Nanobody design against small ribosomal subunit protein bS16

Target, bS16: MIKLRLKRYGKKREASYRIVAMTSLSRREGRPLEELGFYNPRTDETRLDVPAIVRRLQQGAQPTRTVRNILQKANVFEQLKSRSNAEPNSSESEPEPVS

Starting nanobody, numbered sequentially like the target: DVQLQASGGGSVQAGGSLRLSCVASQNPDYFIFTGWYRQVPGSQRERVALIDEDGPDYAGSVEGRFTISRDNAKNSIYLQMNNLKPEDSAVYYCRASDLGSYWGQGTQVTVSS

Modelled complex:
């Protein structure tokens, strides 16, 4: 089973947090399968890789309570519903050059 | 919306103890972390202690004297402050984070020498 969980990064007390995909058998200090987000409480810098998070959720990954709350607040579950319910549309295009 | 209510401040002589409490409007287990910060007038708010899934973490100036804990059944976060020093005098704020930050109202701690 794959879990989406928070992992405190670094050994020093200047911690930052990552949202990671891990097997449920991994210890907290184990290697993650994928890094999905980042939060620095000192600077309030936040990054979420929403497409990767949605993909993991669609594959049956189970977020911890903390990660679930985060994803709900960031409207990731609403994006999951939109992506799973979306009809193929002609407005969706191949990757294209971005200026 | 998340609300935090801090209490337990007061005046104490140096060497004394106080216990701060913070009641959250939801189970603290849903936050990335919960913790305590303090601020003296004219200075930036500084981290005192936090607690997350990996356990407690303390500022060096308070390590060994302060203990942070949680009681999830009571939606509460505590800071036990022992061997208080005058430099610990500040307004103390509880904080919770879930990518956004939530702050309690401050509670004044005053330590007399």
């Amino acid at each position: 089973m794959i879990k989406l969980r928070l992992k405190r990064y670094g050994k020093k007390r200047e911690a930052s947090y990552r949202i990671v995909a891990m097997t449920s058998l991994s210890r907290r200090e184990g290697r993650p399968l994928e890094e999905l987000g980042f939060y620095n409480p000192r600077t309030d810098e936040t990054r979420l890789d929403v497409p990767a998070i949605v993909r993991r959720l669609q594959q049956g990954a189970q977020p911890t309570r903390t990660v679930r709350n985060i994803l709900q607040k960031a409207n990731v579950f609403e994006q999951l519903k939109s992506r799973s319910n979306a009809e193929p549309n002609s407005s969706e295009s191949e990757p294209e050059p971005v200026s | 919306d998340v609300q935090l209510q801090a209490s337990g401040g007061g005046s104490v002589q140096a060497g004394g103890s106080l216990r701060l409490s913070c009641v959250a409007s939801q189970n603290p287990d849903y936050f990335i972390f919960t913790g305590w910060y303090r601020q003296v007038p004219g200075s930036q708010r500084e981290r005192v202690a936090l607690i997350d899934e990996d356990g407690p973490d303390y500022a060096g100036s308070v390590e060994g004297r302060f203990t942070i804990s949680r009681d999830n059944a009571k939606n509460s976060i505590y800071l036990q402050m022992n061997n208080l020093k005058p430099e610990d005098s500040a307004v103390y704020y509880c904080r919770a984070s879930d990518l956004g930050s939530y702050w309690g109202q401050g509670t004044q701690v005053t330590v007399s020498s």

All structures and binding outcomes here come from computation, not from measurement.

1. The binder takes Tyr30→Gln in CDR1 and Ser101→Tyr in CDR3. Tyr30 lies against target Arg65 and hydrogen-bonds through its backbone to target Asn69, while Ser101 only grazes target Tyr39 and Asp44. In our computational screen, the pair is predicted to weaken binding. The mutant has no reliable pose, so the cause could be lost aromatic packing at 30 or added bulk at 101. The starting design remains the baseline.

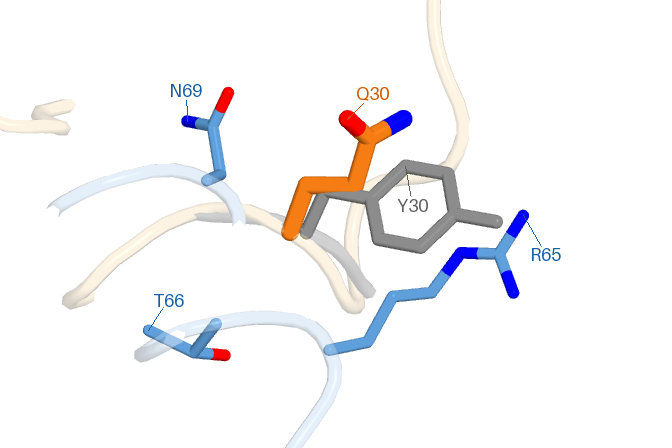
Tyr30→Gln near target Arg65, Thr66 and Asn69, with the old side chain gray, the new one orange and target residues blue. Only one of the repeated predictions is pictured each time, with dashes for its possible hydrogen bonds; the description keeps to bonds found in a majority of the models.

2. Tyr30→Asp replaces the same ring beside target Arg65, together with Thr34→Ile at a CDR1 position with no steady target contact. The modelled grip on the target tightens. Asp30 forms a salt bridge with Arg65, keeps the backbone bond to Asn69 and packs against it too. Binder Asp29 trades its own bridge to Arg65 for packing, which binder Asn27 joins. Ile34 makes no steady contact either, so charge pairing at 30 is the likelier explanation, though it is not isolated. Both changes enter the baseline.

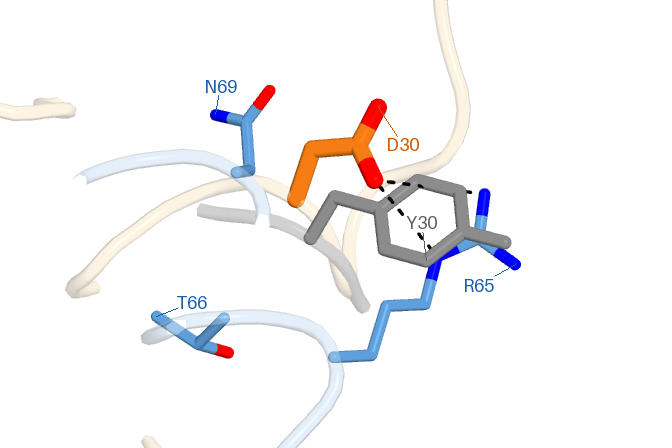
Tyr30→Asp with target Arg65, Thr66 and Asn69.

3. Phe31→Asn changes a CDR1 residue whose backbone hydrogen-bonds to target Thr66. With this change included, the binder is expected to fall far short of the baseline. No dependable pose emerges. Asparagine could make the same backbone bond, so the contacts do not explain the loss; the ring may help hold the loop in shape.

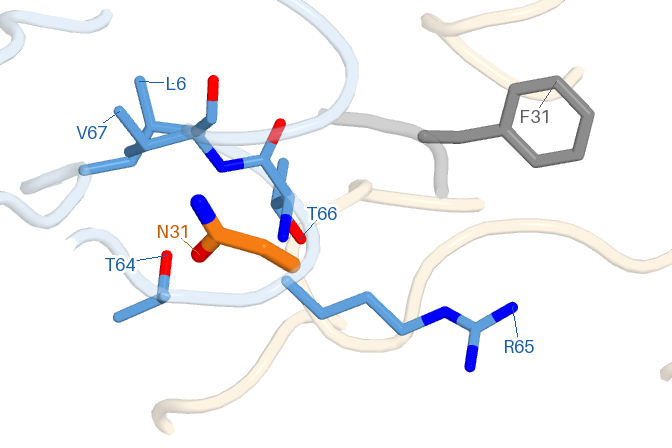
Phe31→Asn overlaid on the baseline pose, near target Leu6, Thr64 and Thr66.

4. Ile32→Glu in CDR1 comes with Glu53→Thr in CDR2. Ile32 sits against target Leu6, Tyr17, Tyr39 and Ile70. Glu53 pairs with target Arg5 and hydrogen-bonds to Thr64, Thr66 and the Leu6 backbone. Predicted binding strength seems far lower than for the baseline, and the placement of the mutant is uncertain. A carboxylate probably suits that hydrophobic patch poorly, and threonine lacks the reach and charge of Glu53; either could be enough.

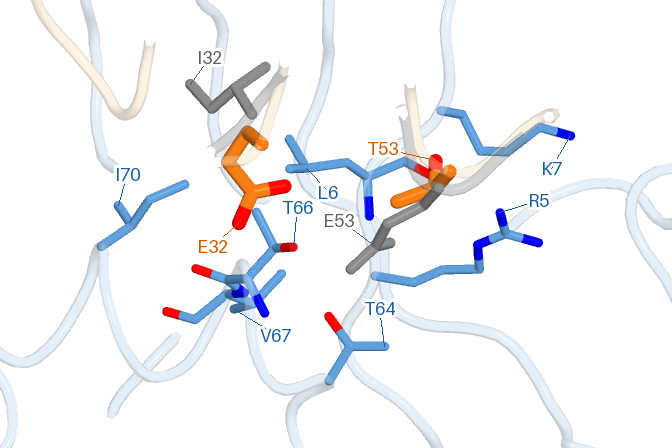
Ile32→Glu and Glu53→Thr overlaid on the baseline pose, near target Arg5, Leu6, Thr66 and Ile70.

5. Ser97→Asp alters a CDR3 residue that touches and hydrogen-bonds to target Tyr39. On this prediction, the change would make binding stronger. Asp97 keeps both interactions, despite lying near the like charge of target Asp44. New backbone bonds link binder Gly100 to target Tyr39 and binder Asp98 to target Lys73, although binder Glu53 loses its bridge to Arg5. The gain may come from a better-seated CDR3 or a stronger hydrogen-bond acceptor for the tyrosine. Asp97 is carried forward.

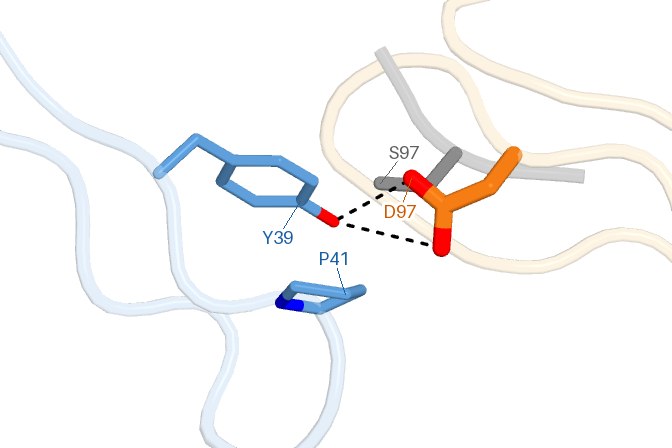
Ser97→Asp with target Tyr39 and Pro41.

6. Leu50→Arg in CDR2 is paired with Gly100→Glu in CDR3. Leu50 just brushes target Arg8 and Tyr17, and Gly100 has the backbone bond to target Tyr39. Our screen predicts that the pair strengthens binding. Glu100 gives up that bond to pack and form a salt bridge with target Lys73, while Arg50 stays marginal. Binder Glu53 regains its bridge to Arg5, and binder Asp57 loses one to Arg8. Another acid at Lys73 plausibly explains the gain, but neither change is tested alone. Both join the baseline.

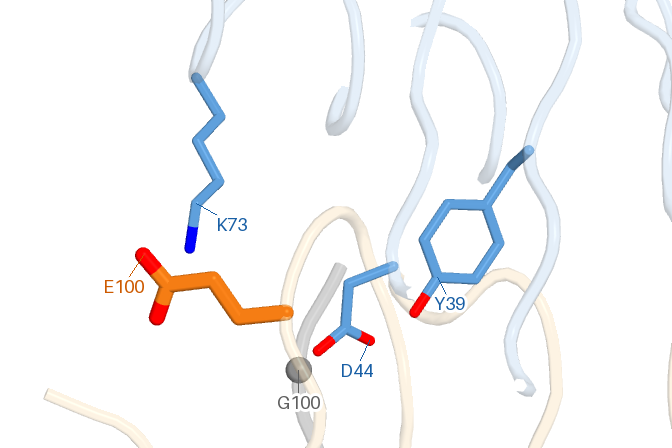
Gly100→Glu with target Tyr39, Asp44 and Lys73.

7. The changes are Asn27→Trp in CDR1 and Asp52→Phe in CDR2. Asn27 rests on target Arg65. Asp52 lies against target Arg8 and Tyr17, with a salt bridge to the first and a hydrogen bond to the second. The computed grip loosens sharply, leaving no trustworthy pose. Phenylalanine can form neither polar link, a likely cost, though the bulk of Trp27 may also matter.

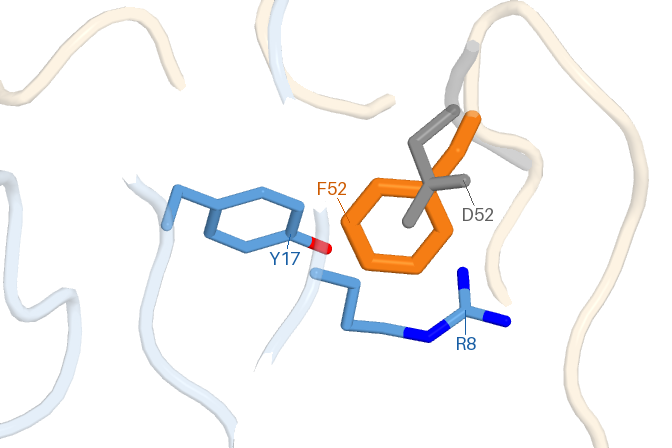
Asp52→Phe overlaid on the baseline pose, beside target Arg8 and Tyr17.

8. Asp30→Val and Asp98→Gly replace the binder acids that pair with Arg65 and Lys73, both on a target helix. As long as both changes are included, the binder is predicted to underperform the baseline by a wide margin. Val30 only packs on target Asn69, and Gly98 offers only a backbone bond to Lys73. Binder Asn27 and Asp29 also come off Arg65. Losing two salt bridges probably weakens the hold on the helix, in unknown shares.

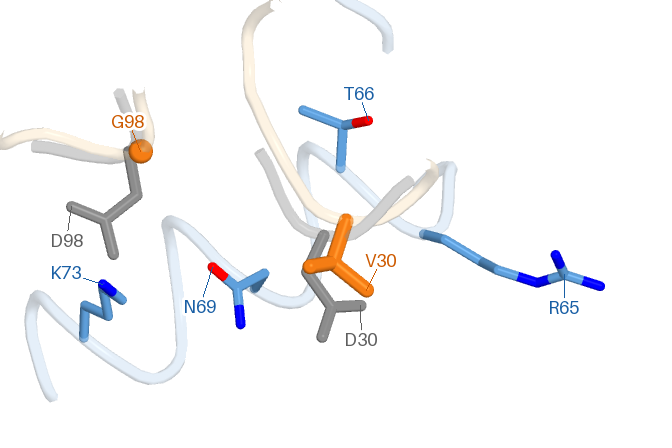
Asp30→Val and Asp98→Gly with target Arg65, Asn69 and Lys73.

9. Asp52→Tyr and Asp54→Ser both fall in CDR2. Asp52 engages target Arg8 and Tyr17, while Asp54 pairs with target Arg5 and hydrogen-bonds to the Arg8 backbone. Modelled binding seems much weaker than for the baseline, with no clear docking arrangement. Both new residues carry hydroxyls, which suggests that polarity alone cannot replace negative charge along this basic strand.

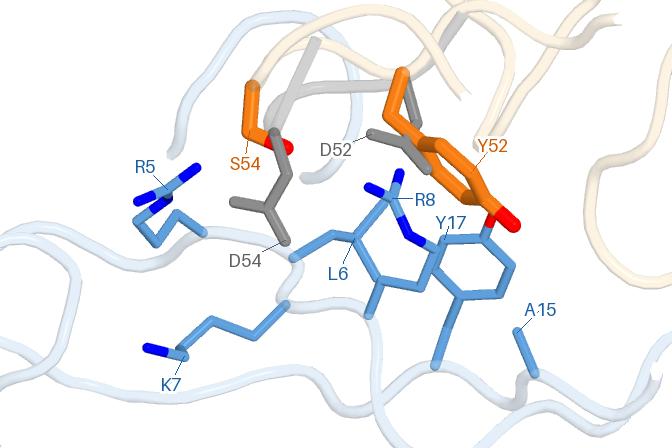
Asp52→Tyr and Asp54→Ser overlaid on the baseline pose, near target Arg5, Arg8 and Tyr17.

10. Phe33→Pro in CDR1 accompanies Arg50→Leu, a return to the starting residue. Phe33 packs against target Tyr17 and Pro41, whereas Arg50 skims target Arg8, Ala15 and Tyr17. On this prediction, the pair would make binding far weaker. The pose is unresolved. Earlier baselines dock with Leu50, so suspicion falls on proline, which removes the aromatic ring and constrains the backbone.

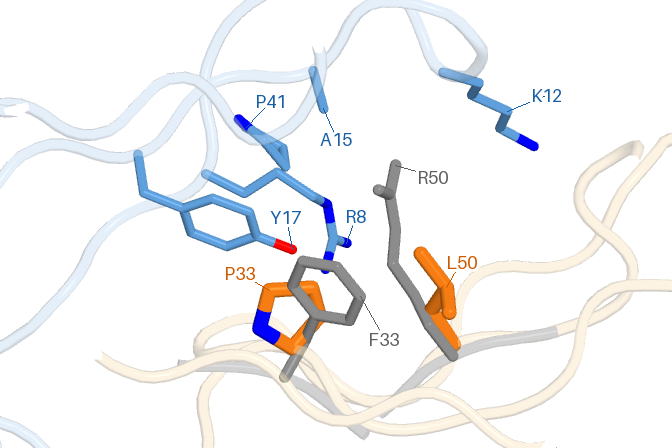
Phe33→Pro and Arg50→Leu overlaid on the baseline pose, near target Arg8, Tyr17 and Pro41.

11. Phe33→Gln alone replaces the ring that meets target Tyr17 and Pro41. The screen predicts that it greatly weakens binding, and gives no convincing pose. This isolates position 33 without the backbone constraint of proline. A flat, nonpolar face probably suits the two target rings better than a flexible amide does.

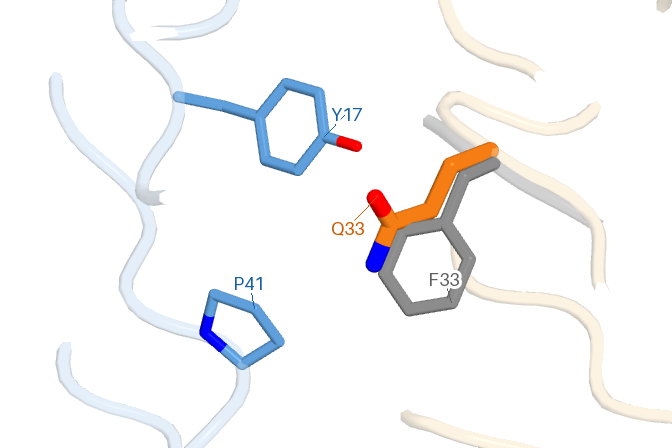
Phe33→Gln overlaid on the baseline pose, beside target Tyr17 and Pro41.

12. Asp52→Trp is a single change to the binder's partner for target Arg8 and Tyr17. The predicted grip loosens greatly, and the mutant cannot be placed with confidence. Aromatic rings can stack on arginine, but this is the third to fare badly here, and now no second change is involved. Lost charge, crowding or both may be responsible.

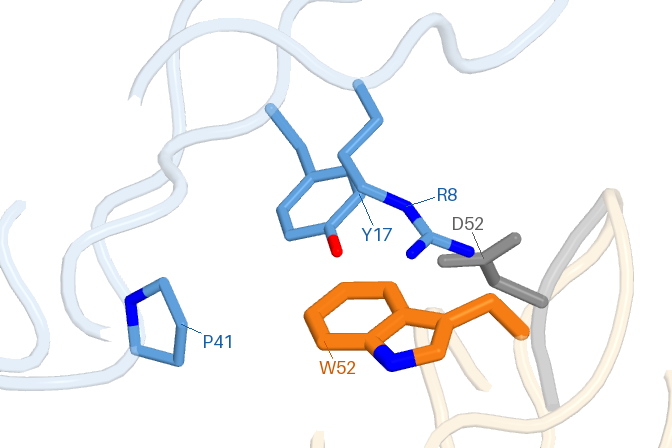
Asp52→Trp with target Arg8, Tyr17 and Pro41.

13. Asp52→Ser and Glu100→Asn replace the acids paired with target Arg8 and Lys73, respectively. With both included, the binder is expected to trail far behind the baseline. No reliable pose is found. Serine is too small to crowd the site, so missing charge is the simplest reading of all the results at 52, although the change at 100 clouds this comparison.

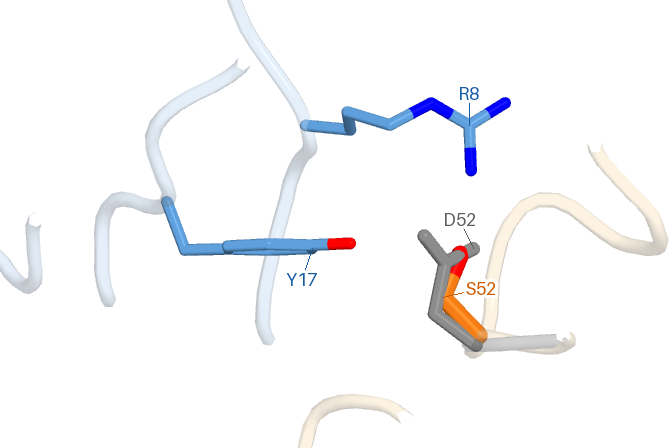
Asp52→Ser overlaid on the baseline pose, beside target Arg8 and Tyr17.

14. Arg95→Ile and Leu99→Tyr are both in CDR3. Arg95 hydrogen-bonds to the backbone of target Pro41, and Leu99 leans on target Ile70. Computed binding strength seems far below that of the baseline, and the pose is in doubt. Isoleucine has no side-chain hydrogen-bond donor, and tyrosine may be too large for the spot beside Ile70. The two effects cannot be separated.

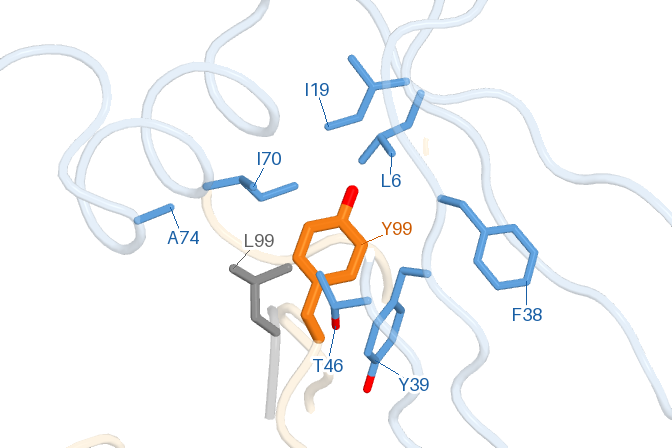
Leu99→Tyr overlaid on the baseline pose, near target Tyr39, Ile70 and Ala74.

15. Asp29→Glu in CDR1 comes with Glu53→Ser in CDR2. Asp29 packs on target Arg65 and bonds through its backbone to Thr66, while Glu53 links target Arg5, Leu6, Thr64 and Thr66. On this prediction, the pair would make binding weaker. Glu29 keeps most of the old contacts, but Ser53 has only a backbone bond to target Arg28, and binder Asp54 also loses its bridge to Arg5. The loss of this network is the likelier cause.

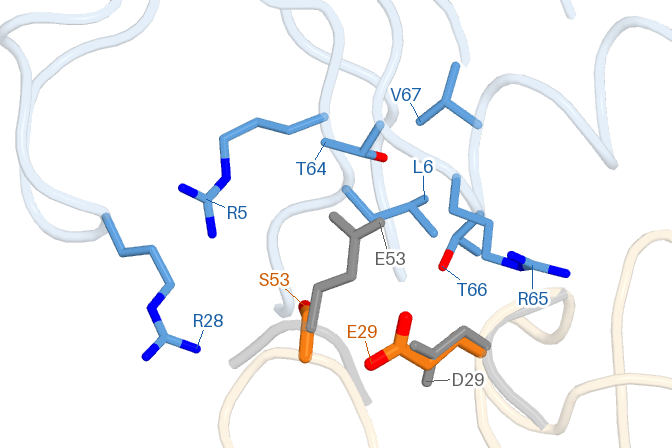
Asp29→Glu and Glu53→Ser with target Arg5, Arg28, Arg65 and Thr66.

16. Asp57→Ser in CDR2 is combined with Asp98→Ala in CDR3. Asp57 lies against target Arg8, and Asp98 packs and pairs with target Lys73. In the screen, these changes are predicted to weaken binding severely. Ser57 hardly reaches Arg8, and Ala98 keeps the packing without the salt bridge. Together with mutant 8, this suggests that Glu100 alone does not satisfy Lys73, though position 98 is never changed by itself.

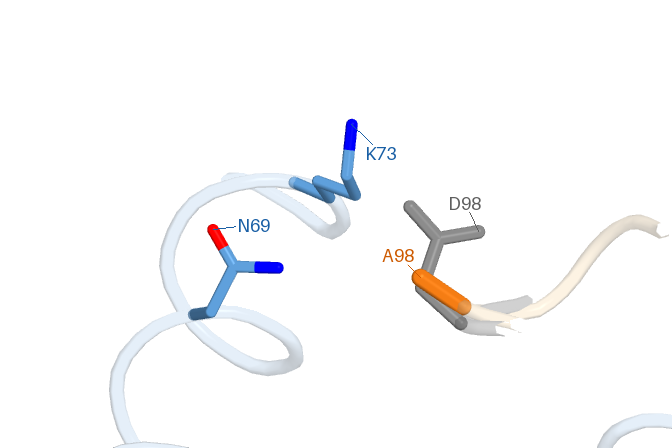
Asp98→Ala with target Asn69 and Lys73.

17. Asp54→Leu replaces the CDR2 residue that pairs with target Arg5 and hydrogen-bonds to the Arg8 backbone. The modelled grip becomes much looser. Leu54 packs against target Lys7 and Arg8 but makes neither polar link, and neighbouring binder Glu53 also lets go of Arg5. Nonpolar contact apparently cannot make up for leaving that arginine without either acid.

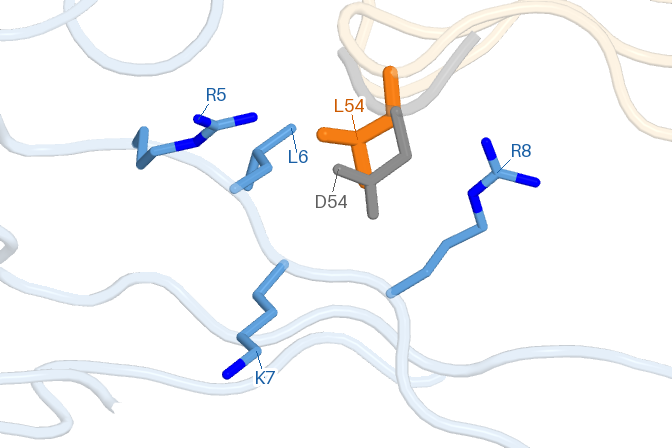
Asp54→Leu with target Arg5, Lys7 and Arg8.

18. Arg95→Leu and Glu100→Trp change the CDR3 residues that bond to the target's Pro41 backbone and Lys73 side chain, respectively. A binder carrying both is predicted to do far worse than the baseline, and it has no settled pose. Both polar links are presumably gone. Earlier baselines dock with Gly100, so the missing acid alone seems an incomplete explanation; tryptophan's bulk or the loss of Arg95 may contribute.

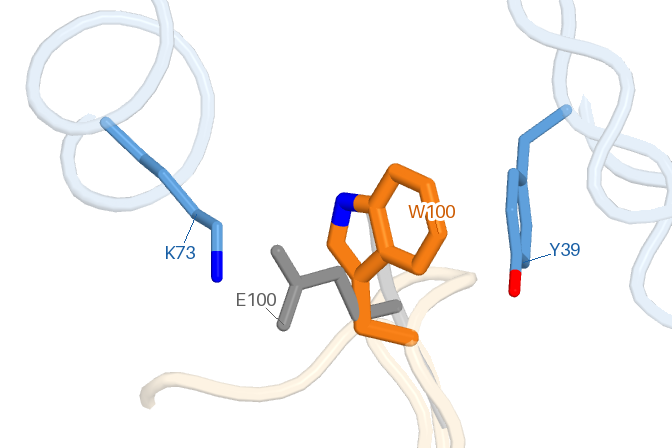
Glu100→Trp overlaid on the baseline pose, near target Tyr39 and Lys73.

19. Asn27→Met in CDR1 is paired with Asp57→Asn in CDR2. The old residues rest against target Arg65 and Arg8, respectively. Predicted binding seems much weaker than for the baseline, with no credible pose. Such modest contacts do not readily explain so large a drop. Asn57 keeps the shape of aspartate without its charge, so attraction to Arg8 may matter, but Met27 could equally be responsible.

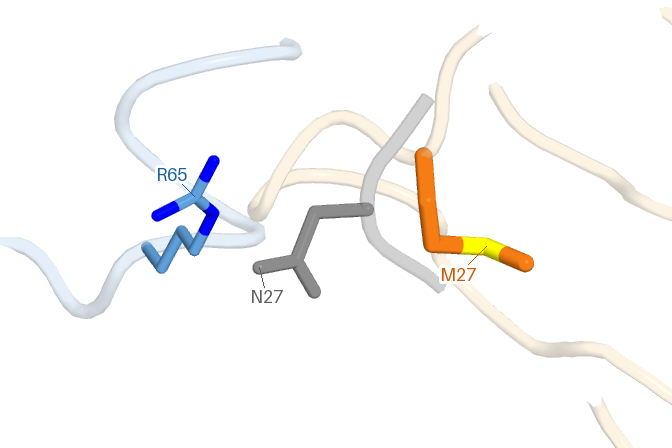
Asn27→Met overlaid on the baseline pose, beside target Arg65.

The best design overall is mutant 6, which carries Tyr30→Asp, Thr34→Ile, Leu50→Arg, Ser97→Asp and Gly100→Glu. It is predicted to bind far better than the starting nanobody, and its interface is modelled with confidence.

Final sequence: DVQLQASGGGSVQAGGSLRLSCVASQNPDDFIFIGWYRQVPGSQRERVARIDEDGPDYAGSVEGRFTISRDNAKNSIYLQMNNLKPEDSAVYYCRADDLESYWGQGTQVTVSS

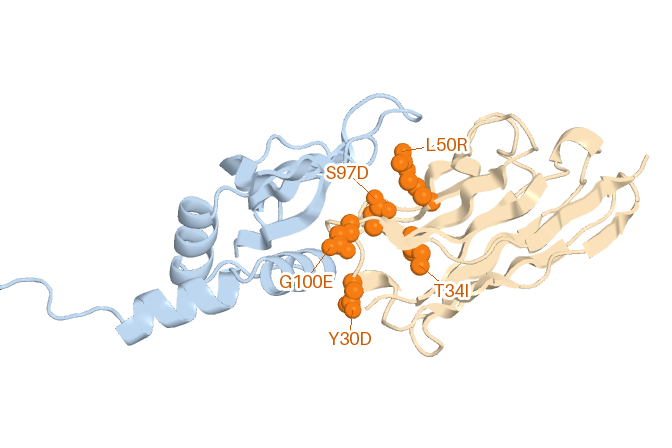
The final complex, with the target pale blue, the binder pale orange and side chains that differ from the start as orange spheres.

Against bS16, the predictions favor acidic side chains around a hydrophobic centre. In CDR2, Asp52 pairs with target Arg8, and Glu53 and Asp54 with target Arg5. On the target helix, Arg65 takes binder Asp30, and Lys73 takes binder Asp98 and Glu100. The centre favors an aliphatic Ile32 against target Leu6, Tyr17, Tyr39 and Ile70, an aromatic Phe33 against Tyr17 and Pro41, and Leu99 against Ile70. Binder Asp97 suits target Tyr39, and binder Arg95 supplies a donor for the Pro41 backbone.

Single changes give the firmest support for Phe31, Phe33, Asp52, Asp54 and Asp97; the other preferences rest on paired changes and modelled contacts. The predictions argue against neutralizing the interface acids, including Asp57, against trading them for large hydrophobic groups, and against putting polar residues at binder positions 31 to 33.